Researcher: The target is a TonB C-terminal domain-containing protein: MRNFLRAISFLLLFSCQNTTVPAMAEPASKNIDKILPEQTMKLEKRHDSKPKDNKVYSVSEVEILPKFPGGIQKFYAFLKKNYVIPQELMNDEASRGGVFATIKIEKDGSFSEIKILRDIGYGSGKELERVLRLSPNWIPAIKDGNPVRCLYSIPYYVQ

The starting minibinder is: KKKKIKIEVKPKKYLNPYGNGIQPIKILTMRYEDDDDDDDDVYQIAFPGEMNPNEELEDFEYDEEDDEDDLPFDPFDIFMALIRRRFQQ

Folding the sequences together gives this model.
């Protein structure tokens, strides 16, 4: 069953960094005339400062991970301090598991998106979102010496 | 239509900008693939430390067989259990 692992060689190309460039030179003169970007050269051309400021990187793609001020231990202390356990959840001893969210951390360390992907009912996910909105800015992720947007996962086990 | 879930742990070398050493980290990834959609859902968490041999044995993979939309389990139960084990260590 390892044959699909062979496809791993293709995965090696994914090991990151693909600044992606569509280099399909010319093969098919298929209507090449539609590709005369000469006007673009002048209009938006600016010292090629930052070609892809829209991309959101994963933690596997960045060189420096995003960081809550004081580190991950302080982050979970911040969550525990501010999280109010819903009463119904406290009364439901069969409840187990935790809440899972993602945050998009911007280049300035703010969160542009908070998404709850799993909760354990009783508003447990919405409460995590509320607490996350109280967070100070994080130290952003760094790639190639520059701050970048990064998607970061937040598992939280309600005690 | 069918859905595929894969959870795996891979090593990554992390260059510490505050020192001149390479620090090993591990990336735990859950990928949720849907053949009907090109958008895979990918969730990743990084942990410090080197891979040990037992961690590769914890890879998980499931291919849905029936035509139902329901998975017989919540994939986050497995993913979060694996995360929790690493948090406590």
């Amino acid at each position: 069953m390892r044959n699909f692992l062979r496809a791993i060689s293709f995965l090696l190309l994914f090991s990151c960094q693909n600044t992606t460039v569509p280099a399909m030179a010319e093969p098919a003169s298929k209507n090449i005339d539609k590709i005369l970007p000469e006007q673009t050269m002048k209009l938006e051309k600016r010292h090629d400062s930052k070609p892809k400021d829209n991309k959101v990187y994963s933690v596997s793609e960045v060189e420096i991970l995003p960081k809550f001020p004081g580190g991950i231990q302080k982050f979970y202390a911040f969550l525990k301090k501010n999280y109010v356990i819903p009463q119904e959840l406290m009364n439901d001893e069969a409840s187990r598991g935790g809440v899972f969210a993602t945050i998009k951390i911007e280049k300035d360390g703010s969160f542009s998106e908070i998404k709850i992907l799993r909760d354990i009912g009783y508003g447990s996910g919405k409460e995590l979102e509320r607490v996350l909105r109280l967070s100070p800015n994080w130290i952003p992720a760094i790639k190639d010496g520059n701050p970048v947007r990064c998607l970061y996962s937040i598992p939280y086990y309600v005690q | 239509k069918k859905k595929k879930i894969k959870i795996e742990v891979k090593p990554k070398k992390y260059l510490n900008p505050y020192g001149n050493g390479i620090q090993p980290i591990k990336i735990l990834t859950m990928r949720y693939e849907d053949d009907d959609d090109d958008d895979d859902d990918v969730y990743q968490i990084a942990f410090p430390g080197e891979m040990n041999p037992n961690e590769e044995l914890e890879d998980f993979e499931y291919d849905e067989e029936d035509d139902e939309d329901d998975l017989p389990f919540d994939p986050f139960d497995i993913f979060m259990a694996l995360i929790r084990r690493r948090f406590q260590q």

What is the site like?

Modeller: The target offers a largely hydrophobic strand surface around F100, L117, P155 and Y157, edged by R118. The binder's helix and third strand cover it, while its first strand meets target residues S60 to L65. Every structure and outcome here is computed, not measured. Each round is compared with the template, the best design so far.

Researcher: What does P17A/R84K do?

Modeller: Predicted binding is essentially unchanged. In the binder's loop, A17 touches target K67, whereas proline touched I64. K84 retains arginine's packing and backbone hydrogen bond with target Y157. Neither substitution is kept.

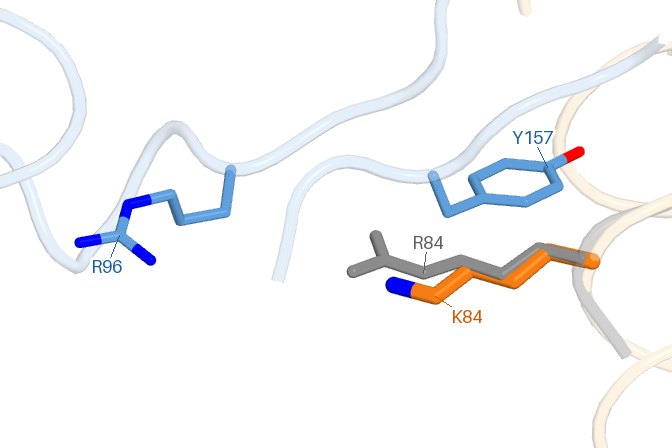
R84K near target R96 and Y157, with the old side chain gray, the new orange and target residues blue. The close-ups each come from a single predicted structure, whose polar contacts are dashed; the discussion ignores those that don't recur across predictions.

Researcher: And K12A/M80Y?

Modeller: This is expected to be a far weaker binder, with no reliable pose. K12 hydrogen-bonds to the backbone of target S60, which alanine's side chain cannot do. Helical M80 lies against target G98, V99, F100, P155 and Y157, where a rigid ring may fit poorly. Either could be responsible.

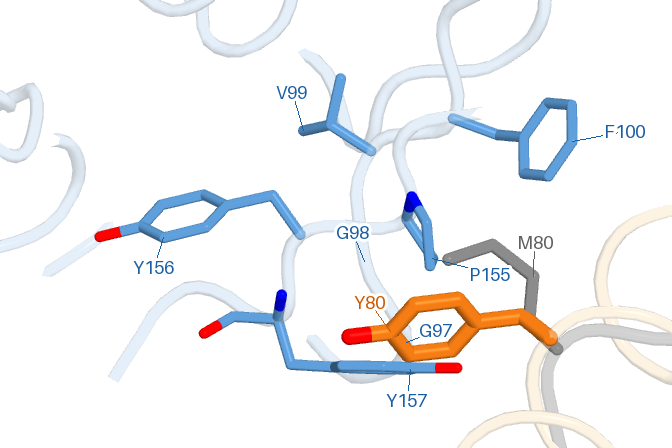
M80Y laid onto the template's pose, near target G98, F100 and Y157.

Researcher: How about Y43H/D74E/M80I?

Modeller: Predicted binding is greatly reduced, and the placement is uncertain. The substitutions alter Y43's packing on target F100, T102 and L117, lengthen the side chain pairing with target R118, and branch position 80. Their effects cannot be separated.

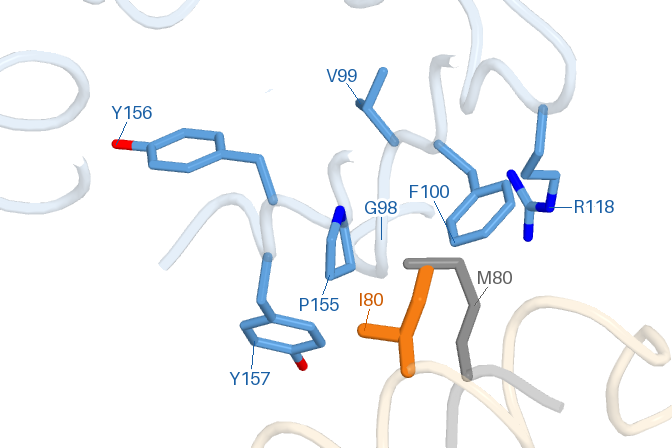
M80I among target V99, F100, P155 and Y157.

Researcher: What comes of K10F/F76M/F87W?

Modeller: Predicted binding holds about level, so the template stays. Position 10 has no steady contact either way. M76 covers target F100, L117 and R118 as phenylalanine did, suggesting a ring is optional. W87 adds target Y76 to its P155 and Y157 contacts.

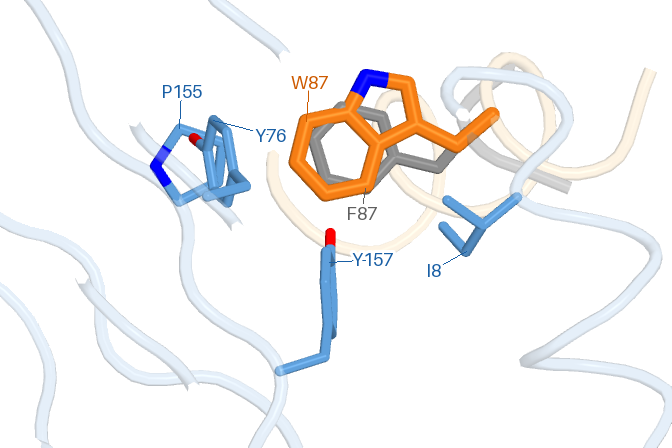
F87W beside target Y76, P155 and Y157.

Researcher: Take K12R/I45M/A46S.

Modeller: Predicted binding scarcely changes, and these are not kept. In a shifted pose, R12 hydrogen-bonds to the target backbone at V59 and V62 instead of S60. M45 keeps target S153 and P155 and adds M24, while S46, like alanine, only grazes the target.

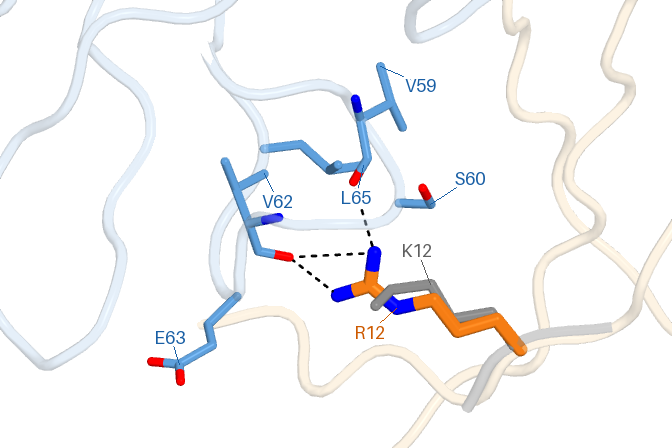
K12R near target V59, S60 and V62.

Researcher: What about F79V alone?

Modeller: It is predicted to destabilize the complex. Valine still touches target F100 from the helix, but the binder sits differently. The larger aromatic side chain probably supports that packing better.

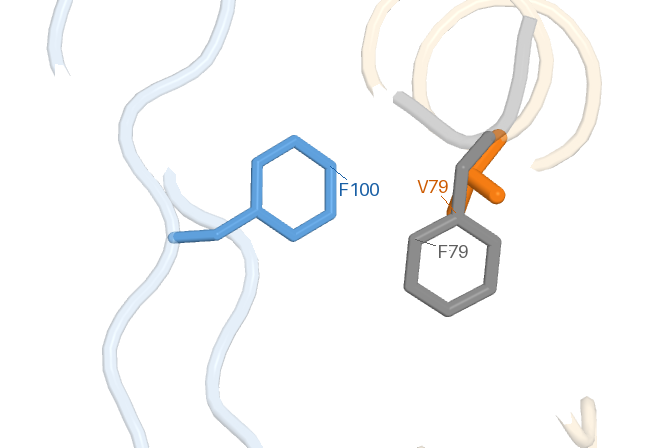
F79V against target F100.

Researcher: And Y14N/L15F, in the first strand?

Modeller: Predicted binding is about the same, leaving the template in place. N14 keeps the hydrogen bond to target L65's backbone but packs on L65 instead of E63 and I64. F15 packs on target I64 and pairs backbones with E63, which leucine only brushed. Binder K12 loses its hydrogen bond, perhaps offsetting these gains.

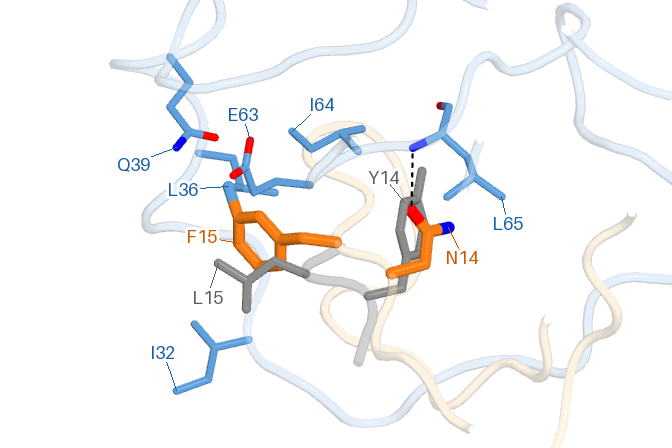
Y14N/L15F alongside target E63, I64 and L65.

Researcher: How does K12T/I83E fare?

Modeller: Predicted binding is much weaker, with no dependable pose. Threonine may be too short for lysine's bond to target S60, and glutamate puts a charge where helical I83 packed on nonpolar target P155. Either might be costly.

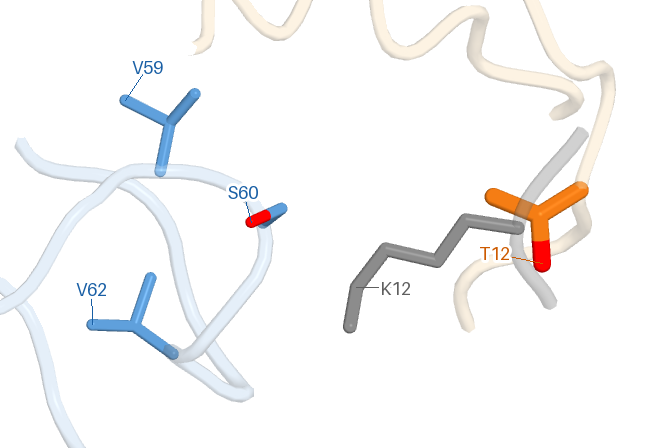
K12T laid onto the template's pose, near target V59, S60 and V62.

Researcher: What happens with Q44L/M80L?

Modeller: The pair is predicted to destabilize the complex severely, and no pose is trustworthy. Leucine cannot make Q44's side-chain hydrogen bonds around target S58 and S60. L80 is branched where methionine is slender and flexible. All three M80 replacements fare badly, though each has accompanying substitutions.

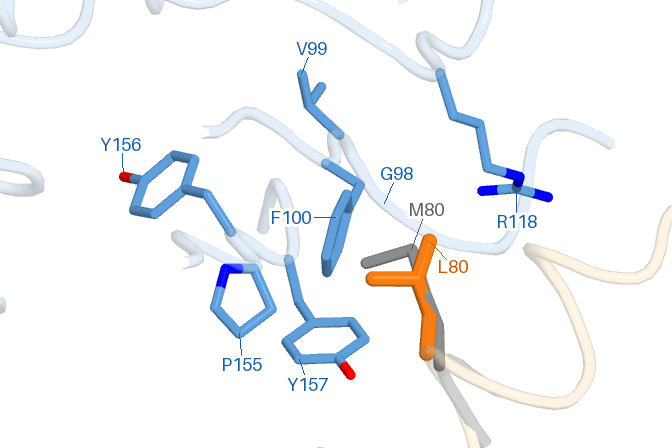
M80L laid onto the template's pose, near target F100, P155 and Y157.

Researcher: And P17T/D77F?

Modeller: Predicted binding is roughly unchanged, so neither carries forward. T17 trades proline's contact with target I64 for a hydrogen bond to K67 and packing on I139. F77 replaces a salt bridge to target R118 with packing. Gains and losses may cancel.

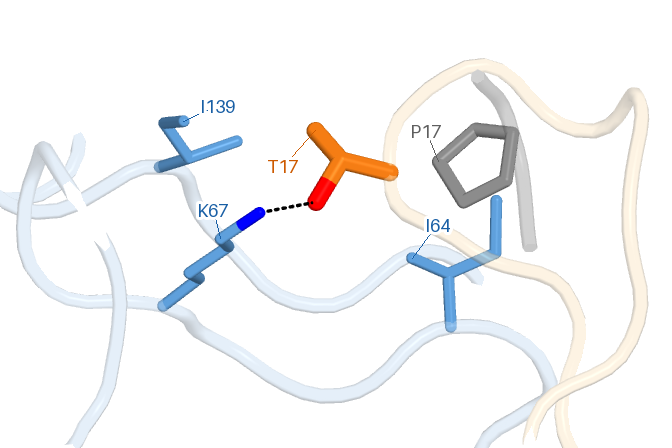
P17T near target I64, K67 and I139.

Researcher: What does K12R/R84L give?

Modeller: It is expected to be a weaker binder. R12 bonds to target V62's backbone instead of S60's. L84 still packs on target Y157 but loses its backbone hydrogen bond there, as does binder M80. K12R was tolerated in other company, so suspicion leans toward L84.

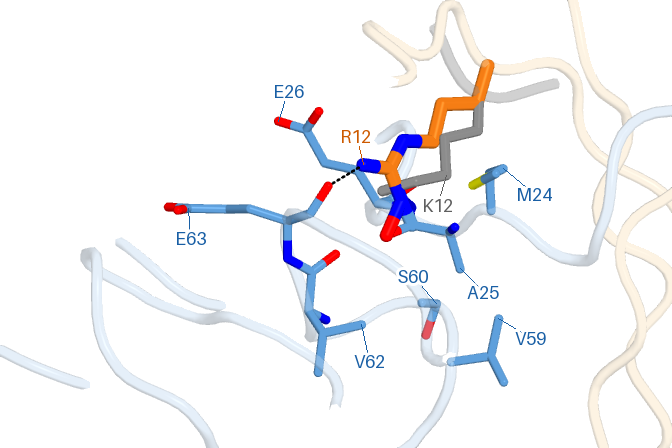
K12R near target S60, V62 and E63.

Researcher: What about P17A/Q23E?

Modeller: Predicted binding is improved, and this becomes the template. A17 again swaps target I64 for K67. In the second strand, Q23 had no steady contact, but E23 forms a salt bridge with that lysine. Binder L15 also pairs backbones with target E63. That pairing accompanied P17A/R84K without benefit, so the salt bridge is the likelier explanation, though it is not isolated.

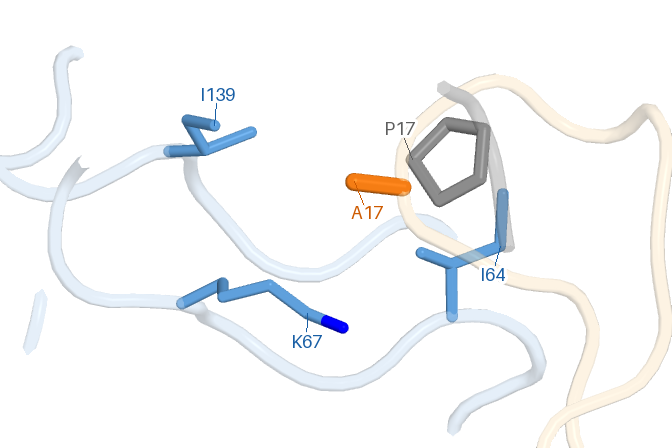
P17A near target I64, K67 and I139.

Researcher: And K12L on that template?

Modeller: Predicted binding is weaker. Leucine packs on target S60 but cannot hydrogen-bond to its backbone as lysine does, suggesting that a donor suits this spot.

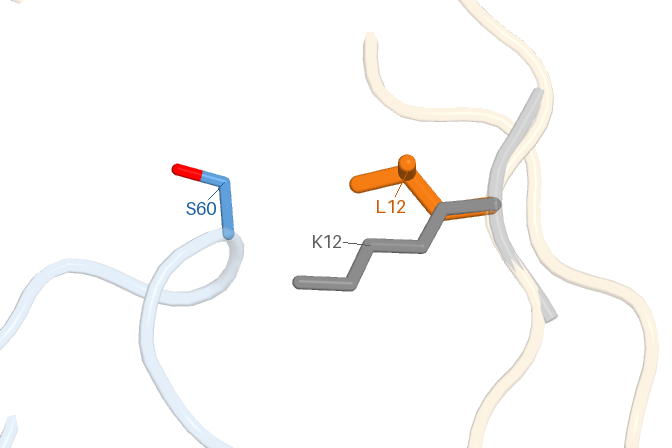
K12L beside target S60.

Researcher: What does I45V do?

Modeller: It is predicted to stabilize the complex, and it joins the template. Valine, one carbon smaller and well suited to strands, retains target F100 and P155 but leaves S153. The fit may be easier, although the contacts alone do not explain the gain.

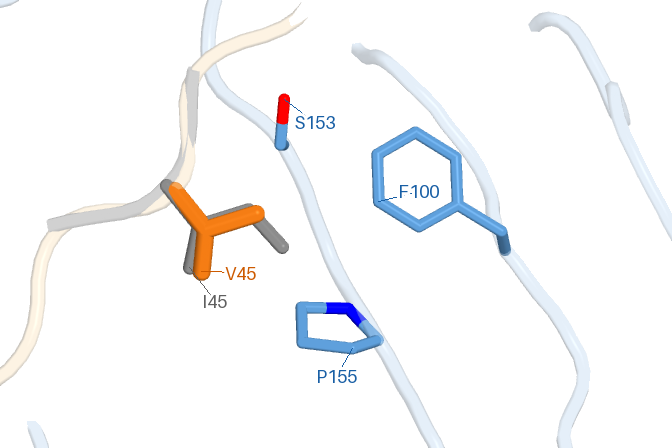
I45V near target F100, S153 and P155.

Researcher: How about K26L/Q44N/F47I?

Modeller: This is expected to be a stronger binder, and all three enter the template. Positions 26 and 47 have no steady target contact before or after. N44 gives up glutamine's contacts with target S58, V59 and S60, keeping the backbone hydrogen bond to S153. As the pose shifts, binder Y43 gains target F100 and A46 gains V59 and L65, while the binder's I83 and F87 lose some packing. The third strand may sit better, but no single substitution earns the credit.

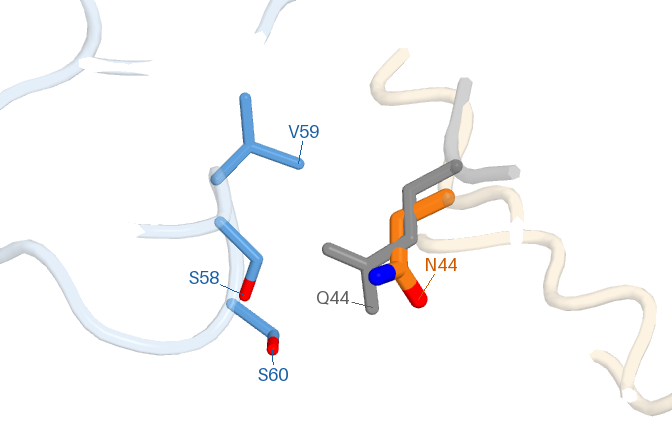
Q44N near target S58, V59 and S60.

Researcher: And L15K/A46P/P48H?

Modeller: Predicted binding is reduced. K15 keeps leucine's contacts with target E63 and I64, and H48 keeps proline's with I72. P46 leaves target V59 and L65 for Y152. Proline lacks a backbone NH and may distort the strand, though the cause is not isolated.

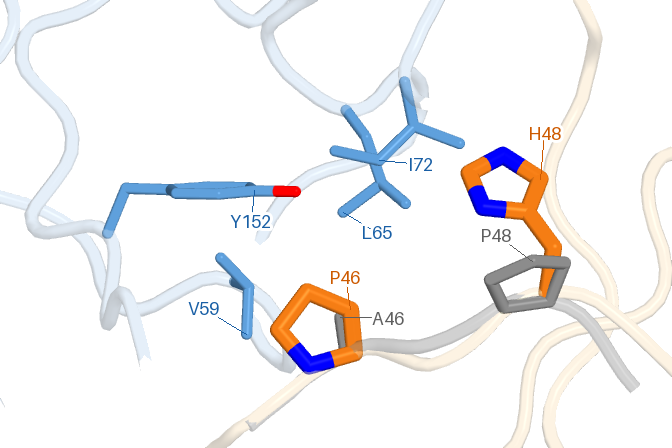
A46P/P48H among target V59, L65, I72 and Y152.

Researcher: Which design is best overall?

Modeller: The one carrying P17A/Q23E/K26L/Q44N/I45V/F47I, with a confidently modelled interface and far stronger predicted binding than the start: KKKKIKIEVKPKKYLNAYGNGIEPILILTMRYEDDDDDDDDVYNVAIPGEMNPNEELEDFEYDEEDDEDDLPFDPFDIFMALIRRRFQQ

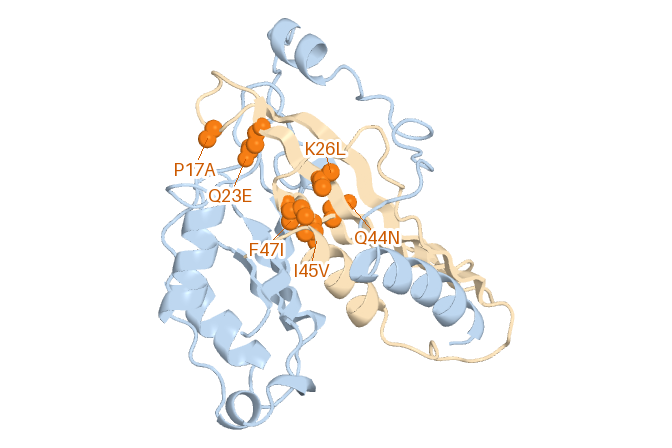
The final complex, with the target pale blue, the binder pale orange and substituted side chains as orange spheres.

Researcher: What does this target want from a binder?

Modeller: The predictions favor hydrophobic cover over target F100, L117, P155 and Y157. In the binder, that means Y43, a compact valine at 45, phenylalanine or methionine at 76, a large ring at 79, flexible M80 and nonpolar I83.

Around that core, they favor a long hydrogen-bond donor at binder position 12, and acidic side chains at 23 and 77 facing target K67 and R118, though the latter pairing seems replaceable. Backbone hydrogen bonds join binder L15, N44 and R84 to target E63, S153 and Y157, respectively.

They disfavor leucine at binder position 12 and valine at 79. On evidence from combined substitutions only, they also argue against replacing M80, a charge at 83, leucine at 44 or 84, and proline at 46.